Tuning a nanobody against a Nitrosopumilus output domain

A histidine sits on a helix of the target, a Nitrosopumilus output domain-containing protein, offering a ring that a binder can both pack against and hydrogen-bond to. Glutamates and hydrophobic side chains share the surface around it. The binder is a 114-residue nanobody, numbered sequentially along its chain rather than by an antibody scheme. All structures and binding effects here are computed predictions, not experimental findings.

Target sequence: MDEYKIKNLNADETYRELVATVIEHVLLGISVDSLEIVNKKLKEDHSITTSEIFDHPESLKSVLISLYGNSYDSILNKIKNIFDTSISQNSISDFVSVLER

Starting nanobody: QVQLQESGGGLVQAGGSLRLSCAASGSTSGISLMGWYRQAPGKQREFVAISGNNFALYAGSVKGRFTISRDNAKNTVYLQMNSLEPEDTAVYYCNVLARSRQYWGQGTQVTVSA

A model of the two together, with the target as the first chain:
Amino acid sequence: MDEYKIKNLNADETYRELVATVIEHVLLGISVDSLEIVNKKLKEDHSITTSEIFDHPESLKSVLISLYGNSYDSILNKIKNIFDTSISQNSISDFVSVLER
Amino acid sequence: QVQLQESGGGLVQAGGSLRLSCAASGSTSGISLMGWYRQAPGKQREFVAISGNNFALYAGSVKGRFTISRDNAKNTVYLQMNSLEPEDTAVYYCNVLARSRQYWGQGTQVTVSA
């Protein structure tokens, strides 16, 4: 019974690393400073870092809209293109759906 | 700080296979992601595949046909490309993320003839 819960915790940690790495990758594709700027805003407004964004998709959305405005949709599309064909669990799909809302 | 050398491109008939390699050298500690993008003439560069420490992700158009793998001892990423189609014709670019910095190779041409 506890074996399933332990496996889910390990899977969630793997998806935390995956999401953090992909978001870092996408942000560095915008500019060399984008990751630092987003990290600062996440820390100032939400007291989190990019390593924690899997658990806080609404914080990421708020920060990206605040910083990039009209360009948010373009950033979201890049994220969706990377995750769209490899999402096999509801956790990543739920994360992406919050960014879409 | 990270130098990337791609190899393995070329001309192949549809249905054939190629294996791309990209070796990273220099300050290669802290590599978190290695991957491949491609750009066909007149198109924007598009995602193909990335490999993190514990995961691999693929574009839908290549899933099931392409396999990304890494040799961490050699800091080298591979792209095995099977069942190639003319639509796979592009310049393929190696991409590396290390210590919050992104590096790109110069690209290798893949041409798939009918």

The histidine is target H25. In the starting model, binder L33, Y37 and L97 lie against it, and Y37 and Q102 form hydrogen bonds with it. From the binder's CDR2, N53 and N54 hydrogen-bond to target E17, while F55 and L57 cover target L18. In the nanobody framework, F47 rests on target I82. Each mutant is built on the current lead, which at first is this starting design.

1. With L57→N, the binder is predicted to fall far short of the current lead. Binder L57, in CDR2, nestles against target L18, F83 and S86. Asparagine is similar in size but polar, and may be a poor partner for this largely hydrophobic patch. The mutant has no reliable modelled pose, so that explanation is an inference. Leucine stays.

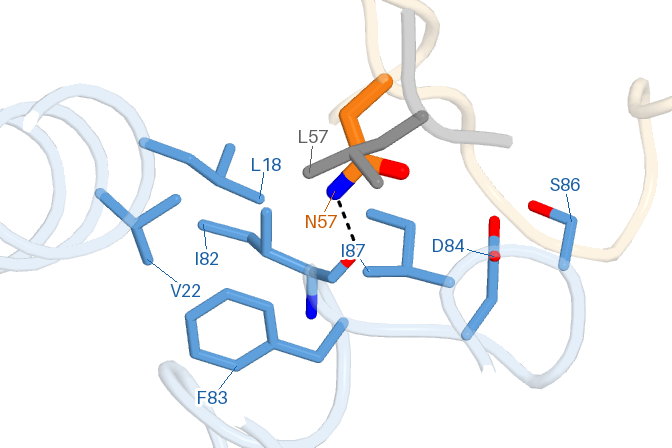
Binder L57→N beside target L18, F83 and S86, with the old side chain gray, the new one orange and target residues blue. Only one of the repeated predictions is pictured each time, with dashes for its possible hydrogen bonds; some don't hold up in repeat predictions, and the text doesn't count them.

2. Q102→D is evaluated for its effect on binding, and the prediction is strongly unfavorable. Binder Q102, in CDR3, hydrogen-bonds to the backbone of target H25 and leans on target L28. Aspartate is shorter, cannot donate that bond and would bring a charge near the leucine. Any of these could matter, but no dependable complex emerges to distinguish them, and the mutation is dropped.

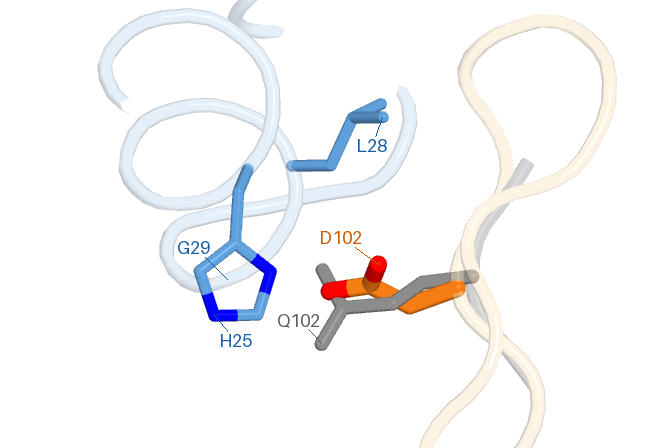
Binder Q102→D near target H25, L28 and G29.

3. All told, the S32→Q mutant is predicted to bind much more weakly. Binder S32, in CDR1, only grazes target T21, and the mutant cannot be placed with confidence. A longer side chain may lack room here, although so faint a contact does not explain so large a loss. Serine is retained.

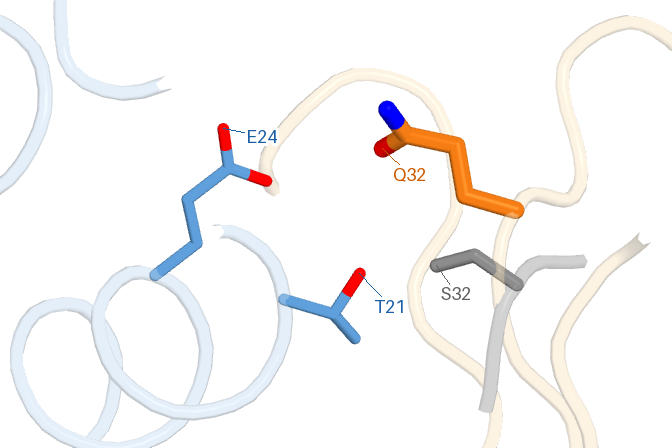
Binder S32→Q with target T21 and E24.

4. Carrying L57→I, the binder is expected to underperform the current lead by a wide margin. Isoleucine is hydrophobic like leucine but branches closer to the backbone, and no convincing bound arrangement results. The fit against target L18, F83 and S86 therefore seems to depend on shape, with hydrophobicity alone being insufficient. The lead is unchanged.

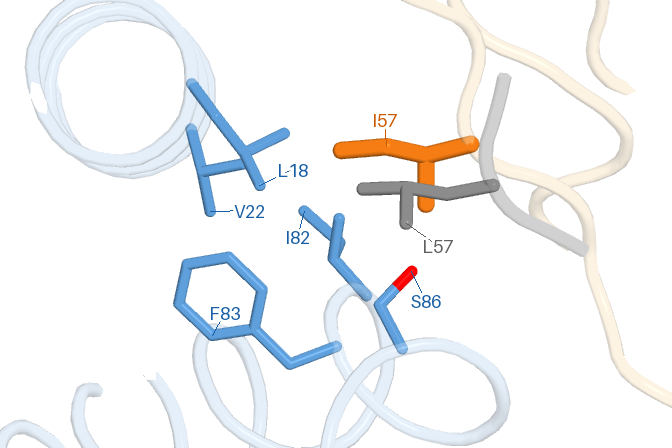
Binder L57→I among target L18, I82, F83 and S86.

5. For N54→L/Q102→R, the computed effect on binding is strongly unfavorable. Leucine cannot make the side-chain hydrogen bond from binder N54 to target E17, and arginine puts a long, charged group where binder Q102 meets target H25 and L28. The mutant's pose is uncertain, and the damage cannot be assigned to either mutation. Neither is kept.

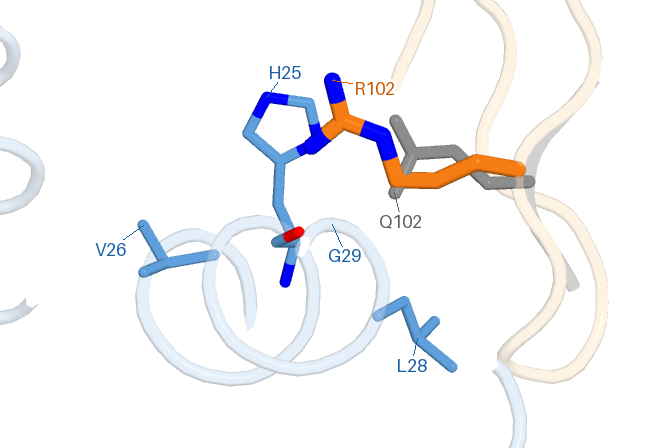
Binder Q102→R near target H25, V26 and L28.

6. Overall, the F55→M/N95→S mutant is modelled as binding far more weakly. Binder F55 lays its ring across target L18 and T21, whereas binder N95, in CDR3, just brushes target H25. Trading a flat ring for flexible methionine could loosen the packing, but the mutations come together and yield no trustworthy pose. Both are discarded.

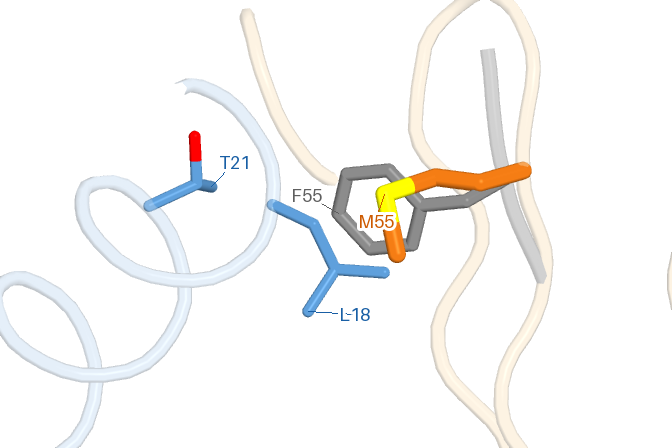
Binder F55→M beside target L18 and T21.

7. With L33→H, the binder is predicted to underperform the current lead. In CDR1, leucine touches target T21 and H25, while histidine keeps only T21. Binder N53 and F55 gain contacts with target E17, but binder L57 leaves target F83 and binder G60 loses its backbone hydrogen bond to target T85. Reduced contact with target H25 is one plausible cost, and the mutation is set aside.

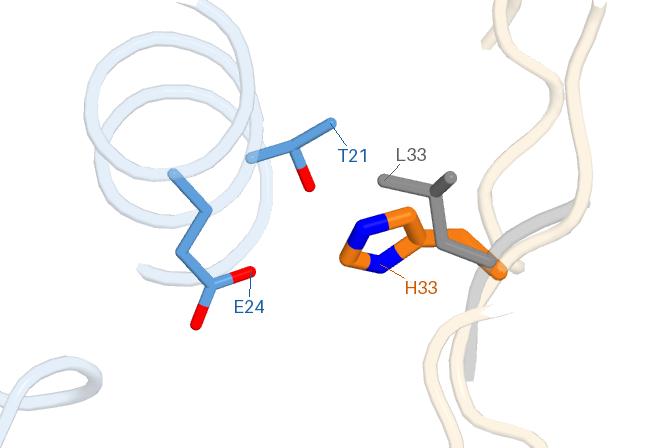
Binder L33→H with target T21 and E24.

8. L33→N/S100→R is evaluated, and the predicted effect on binding is favorable. Binder N33 still rests on target T21 and now hydrogen-bonds to H25, suggesting that a compact amide suits the polar ring. In CDR3, R100 gives up serine's hydrogen bond to target E24 and reaches target L35, where its long aliphatic stem can pack. Binder I50 gains packing on target H25 as Y37 loses it, and binder N53 engages target E17 more closely. The binder's L57 and G60 again lose target F83 and T85, so those losses are evidently tolerable. Neither mutation can be credited alone, and both enter the current lead.

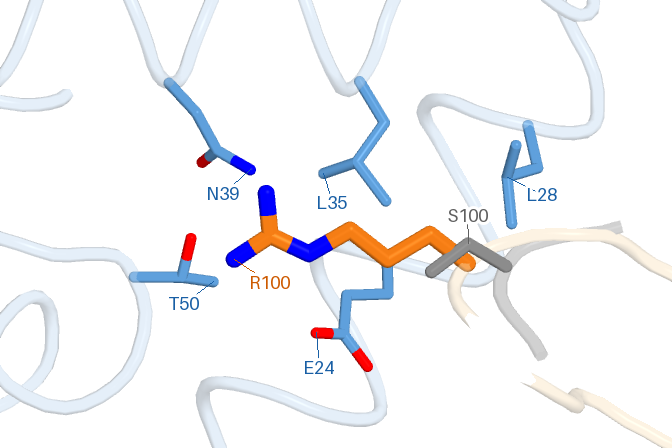
Binder S100→R among target E24, L28, L35 and N39.

9. All told, the N54→K mutant is expected to bind more weakly. Binder N54 sits against target T14 and hydrogen-bonds to target E17 through both backbone and side chain. Lysine might seem a natural partner for glutamate, yet it hardly reaches either residue, and neighboring binder N53 also loses contacts with E17. Close hydrogen-bond geometry appears to matter more here than opposite charge. Asparagine stays.

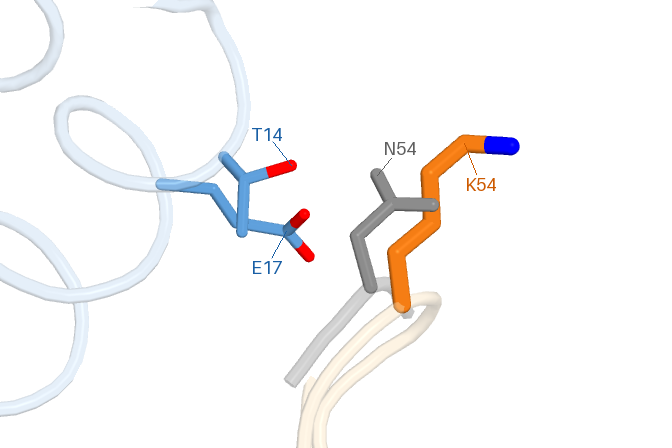
Binder N54→K beside target T14 and E17.

10. With I50→M, the binder's computed binding falls below that of the current lead. Both side chains at this CDR2 position contact target H25, but the pose shifts with methionine. Binder Y37 loses its hydrogen bond to that histidine as binder N95 gains one, and binder N53 loses contacts with target E17. The more compact isoleucine may seat the nanobody better, and it is retained.

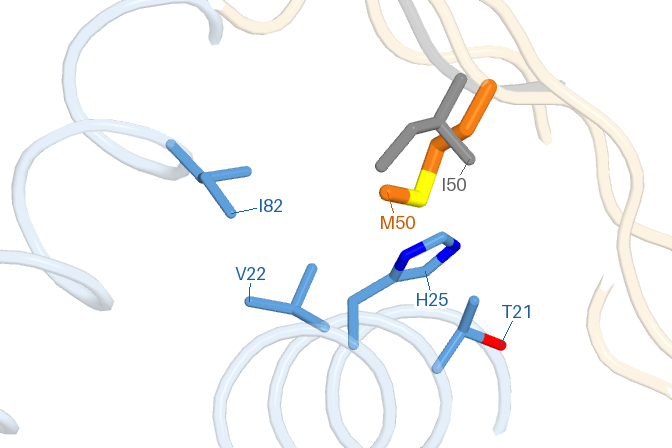
Binder I50→M near target T21, V22, H25 and I82.

11. For N95→R, the predicted effect on binding is strongly unfavorable. Arginine exchanges a glancing contact with target H25 for an equally faint one with L28. Binder Y37 and F47 gain packing on target H25, but binder N33 loses its hold on target T21 and H25, and F47 leaves target I82. The bulky residue probably disturbs its neighbors while contributing little itself, and it is rejected.

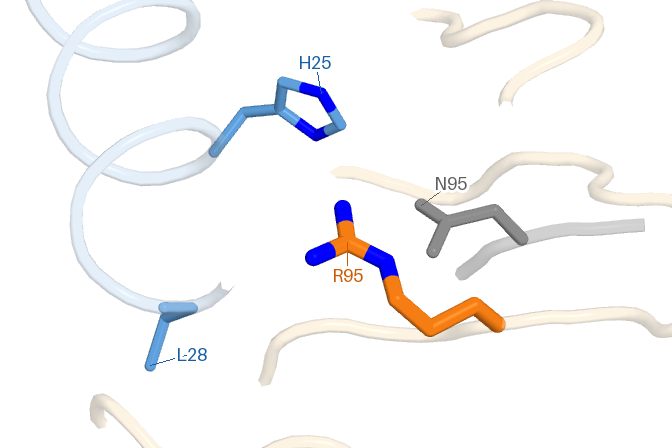
Binder N95→R with target H25 and L28.

12. On balance, the L57→F mutant is predicted to bind more weakly. In the current lead, binder L57 contacts only target L18, and phenylalanine extends this to I82, F83 and S86. Binder N95 gains a hydrogen bond to target H25, while binder N53 loses a hydrogen bond and packing with target E17. These contacts do not clearly explain the decline, though the ring may be a little too large. Leucine remains.

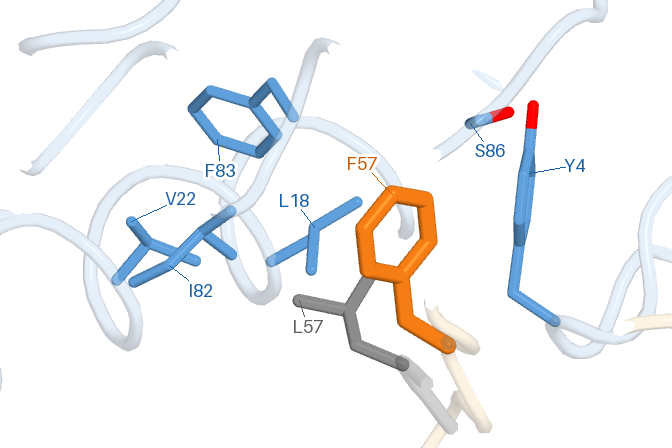
Binder L57→F among target L18, I82, F83 and S86.

13. With Q102→L, the binder is predicted to outperform the current lead. Glutamine hydrogen-bonds to target H25 and touches L28, whereas leucine lies against both. Binder I50 also picks up target T21. Nonpolar cover over the histidine and leucine seems to be worth more than the bond surrendered. Binder N53 loses its side-chain hydrogen bond to target E17 here too, so that loss alone is unlikely to explain earlier setbacks. L102 joins the lead.

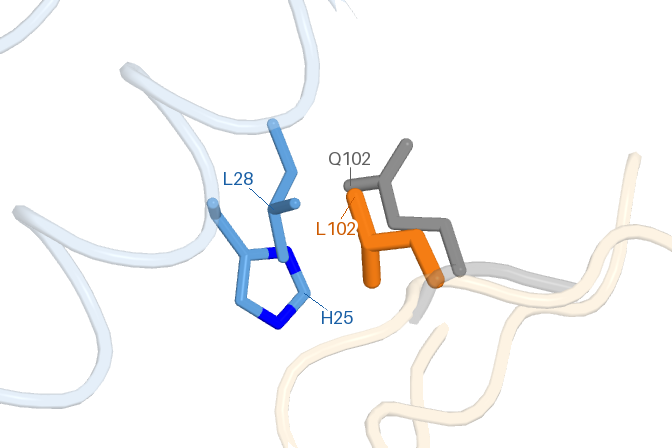
Binder Q102→L beside target H25 and L28.

14. R101→P is evaluated for its effect on binding, and the computed verdict is strongly unfavorable. Binder R101 hydrogen-bonds to the backbone of target V32, in a loop, while proline makes no lasting target contact. Binder R100 also leaves target L35, binder I50 leaves target T21, and binder N54 loses its backbone bond to target E17. Proline removes a donor and restricts the backbone, which may reshape CDR3. Arginine stays.

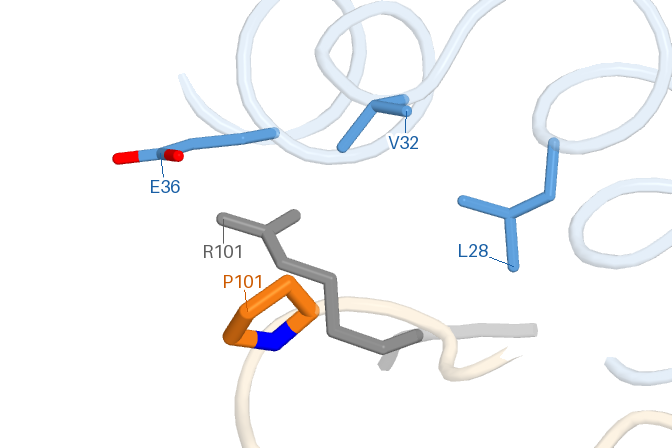
Binder R101→P near target L28, V32 and E36.

15. All told, the L57→A/N95→H mutant is expected to bind far more weakly. Alanine removes most of the side chain that meets target L18, and histidine adds bulk where binder N95 only skims target H25. A gap at one site or crowding at the other could be responsible, but there is no credible pose to inspect. Neither mutation goes forward.

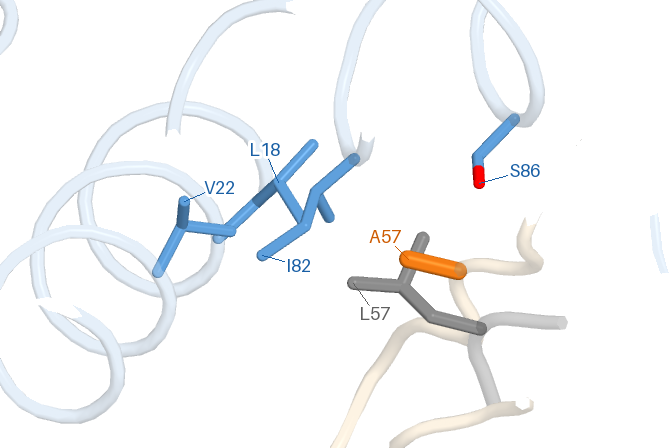
Binder L57→A with target L18, V22, I82 and S86.

16. Carrying F55→T/L97→T, the binder is predicted to trail the current lead by a long way. Binder position 55 keeps target E17 and L18 but trades T21 for T14, and position 97, in CDR3, moves from target E24 to L28. Despite some new packing elsewhere, the hydrogen bonds from binder N33 to target H25 and from binder G60 to target D84 disappear. Small threonines probably cover the helix less well, though their effects cannot be separated. Both are dropped.

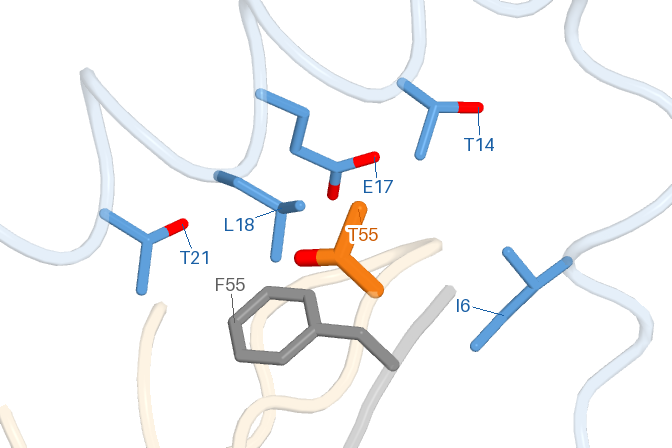
Binder F55→T among target T14, E17, L18 and T21.

17. For G52→R, the modelled effect on binding is strongly unfavorable. Binder G52, in CDR2, scarcely meets target E17, whereas arginine forms salt bridges with target E17 and E24 and a hydrogen bond to T21. Binder N53 regains a side-chain bond to E17, but N53 and N54 both lose their backbone bonds to it, and binder N33 leaves target T21. Glycine may allow a close approach of the loop that salt bridges cannot make up for. It stays in the lead.

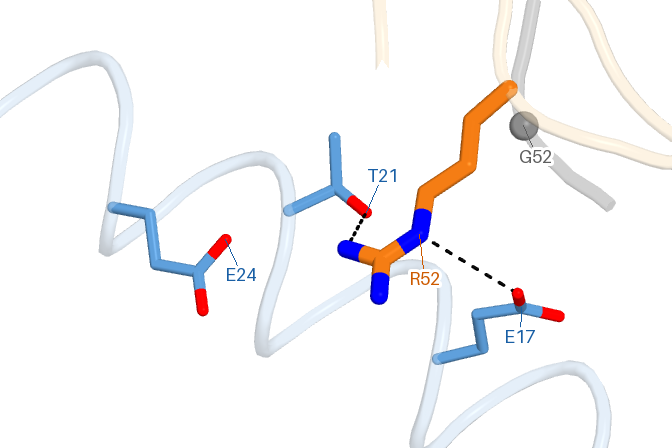
Binder G52→R near target E17, T21 and E24.

18. Overall, the L57→H mutant is predicted to bind more strongly. Histidine keeps leucine's contact with target L18, adds packing on I82 and F83, and hydrogen-bonds to the I82 backbone. Binder N95 also gains a hydrogen bond to target H25. Phenylalanine, in an earlier lead, gives similar packing and the same N95 bond without a benefit, so histidine's smaller ring and its bond to the backbone are the likelier advantages. This mutant becomes the current lead.

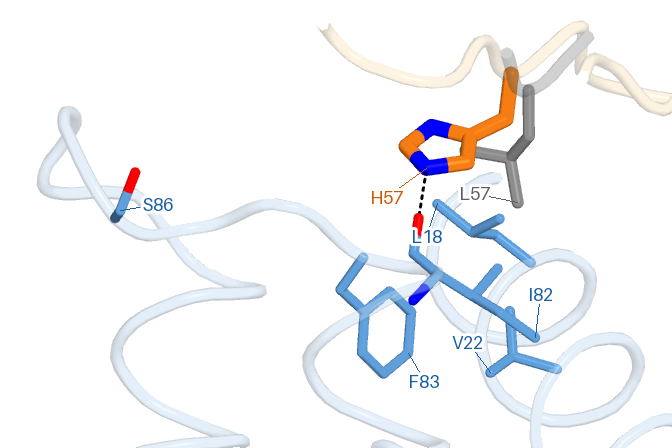
Binder L57→H among target L18, I82 and F83.

The best design overall carries L33→N/L57→H/S100→R/Q102→L. It is predicted to bind far better than the starting nanobody, and its interface is modelled with confidence.

Final nanobody: QVQLQESGGGLVQAGGSLRLSCAASGSTSGISNMGWYRQAPGKQREFVAISGNNFAHYAGSVKGRFTISRDNAKNTVYLQMNSLEPEDTAVYYCNVLARRRLYWGQGTQVTVSA

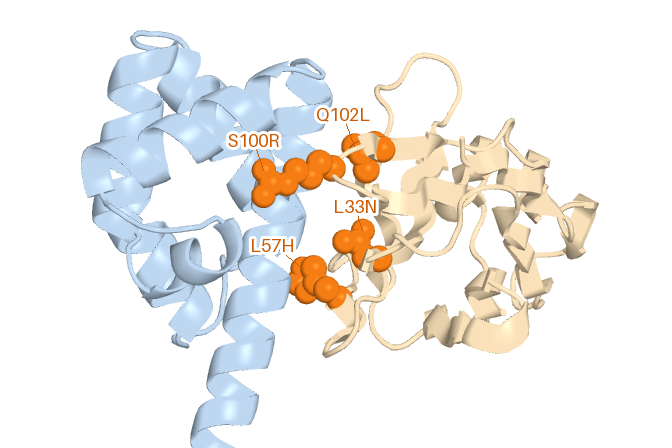
The whole final complex, with the target pale blue, the binder pale orange and the side chains that differ from the start as orange spheres.

The predictions favor a binder that surrounds target H25 with both polar and nonpolar partners. Binder N33, Y37 and N95 supply hydrogen bonds, while I50 and L102 supply packing, with L102 also covering target L28. Around target E17, they favor glycine at binder 52 and asparagine at 54, in a loop that bonds through its backbone, with the F55 ring lying across target E17, L18 and T21. At the target patch of L18, I82 and F83, binder position 57 does best with a modest ring that can also hydrogen-bond, alongside framework F47. In CDR3, the favored design has L97 against target E24 and arginines at 100 and 101, although R100 is supported only together with N33.

The predictions disfavor arginine at binder 52 or 95, glutamine at 32, histidine at 33, methionine at 50, lysine at 54, proline at 101 and aspartate at 102. Asparagine, isoleucine and phenylalanine all fare poorly at 57, as do the paired mutations that remove F55. Above all, they favor side chains that fit while preserving the binder's backbone bonds to target E17 and its hold on target H25.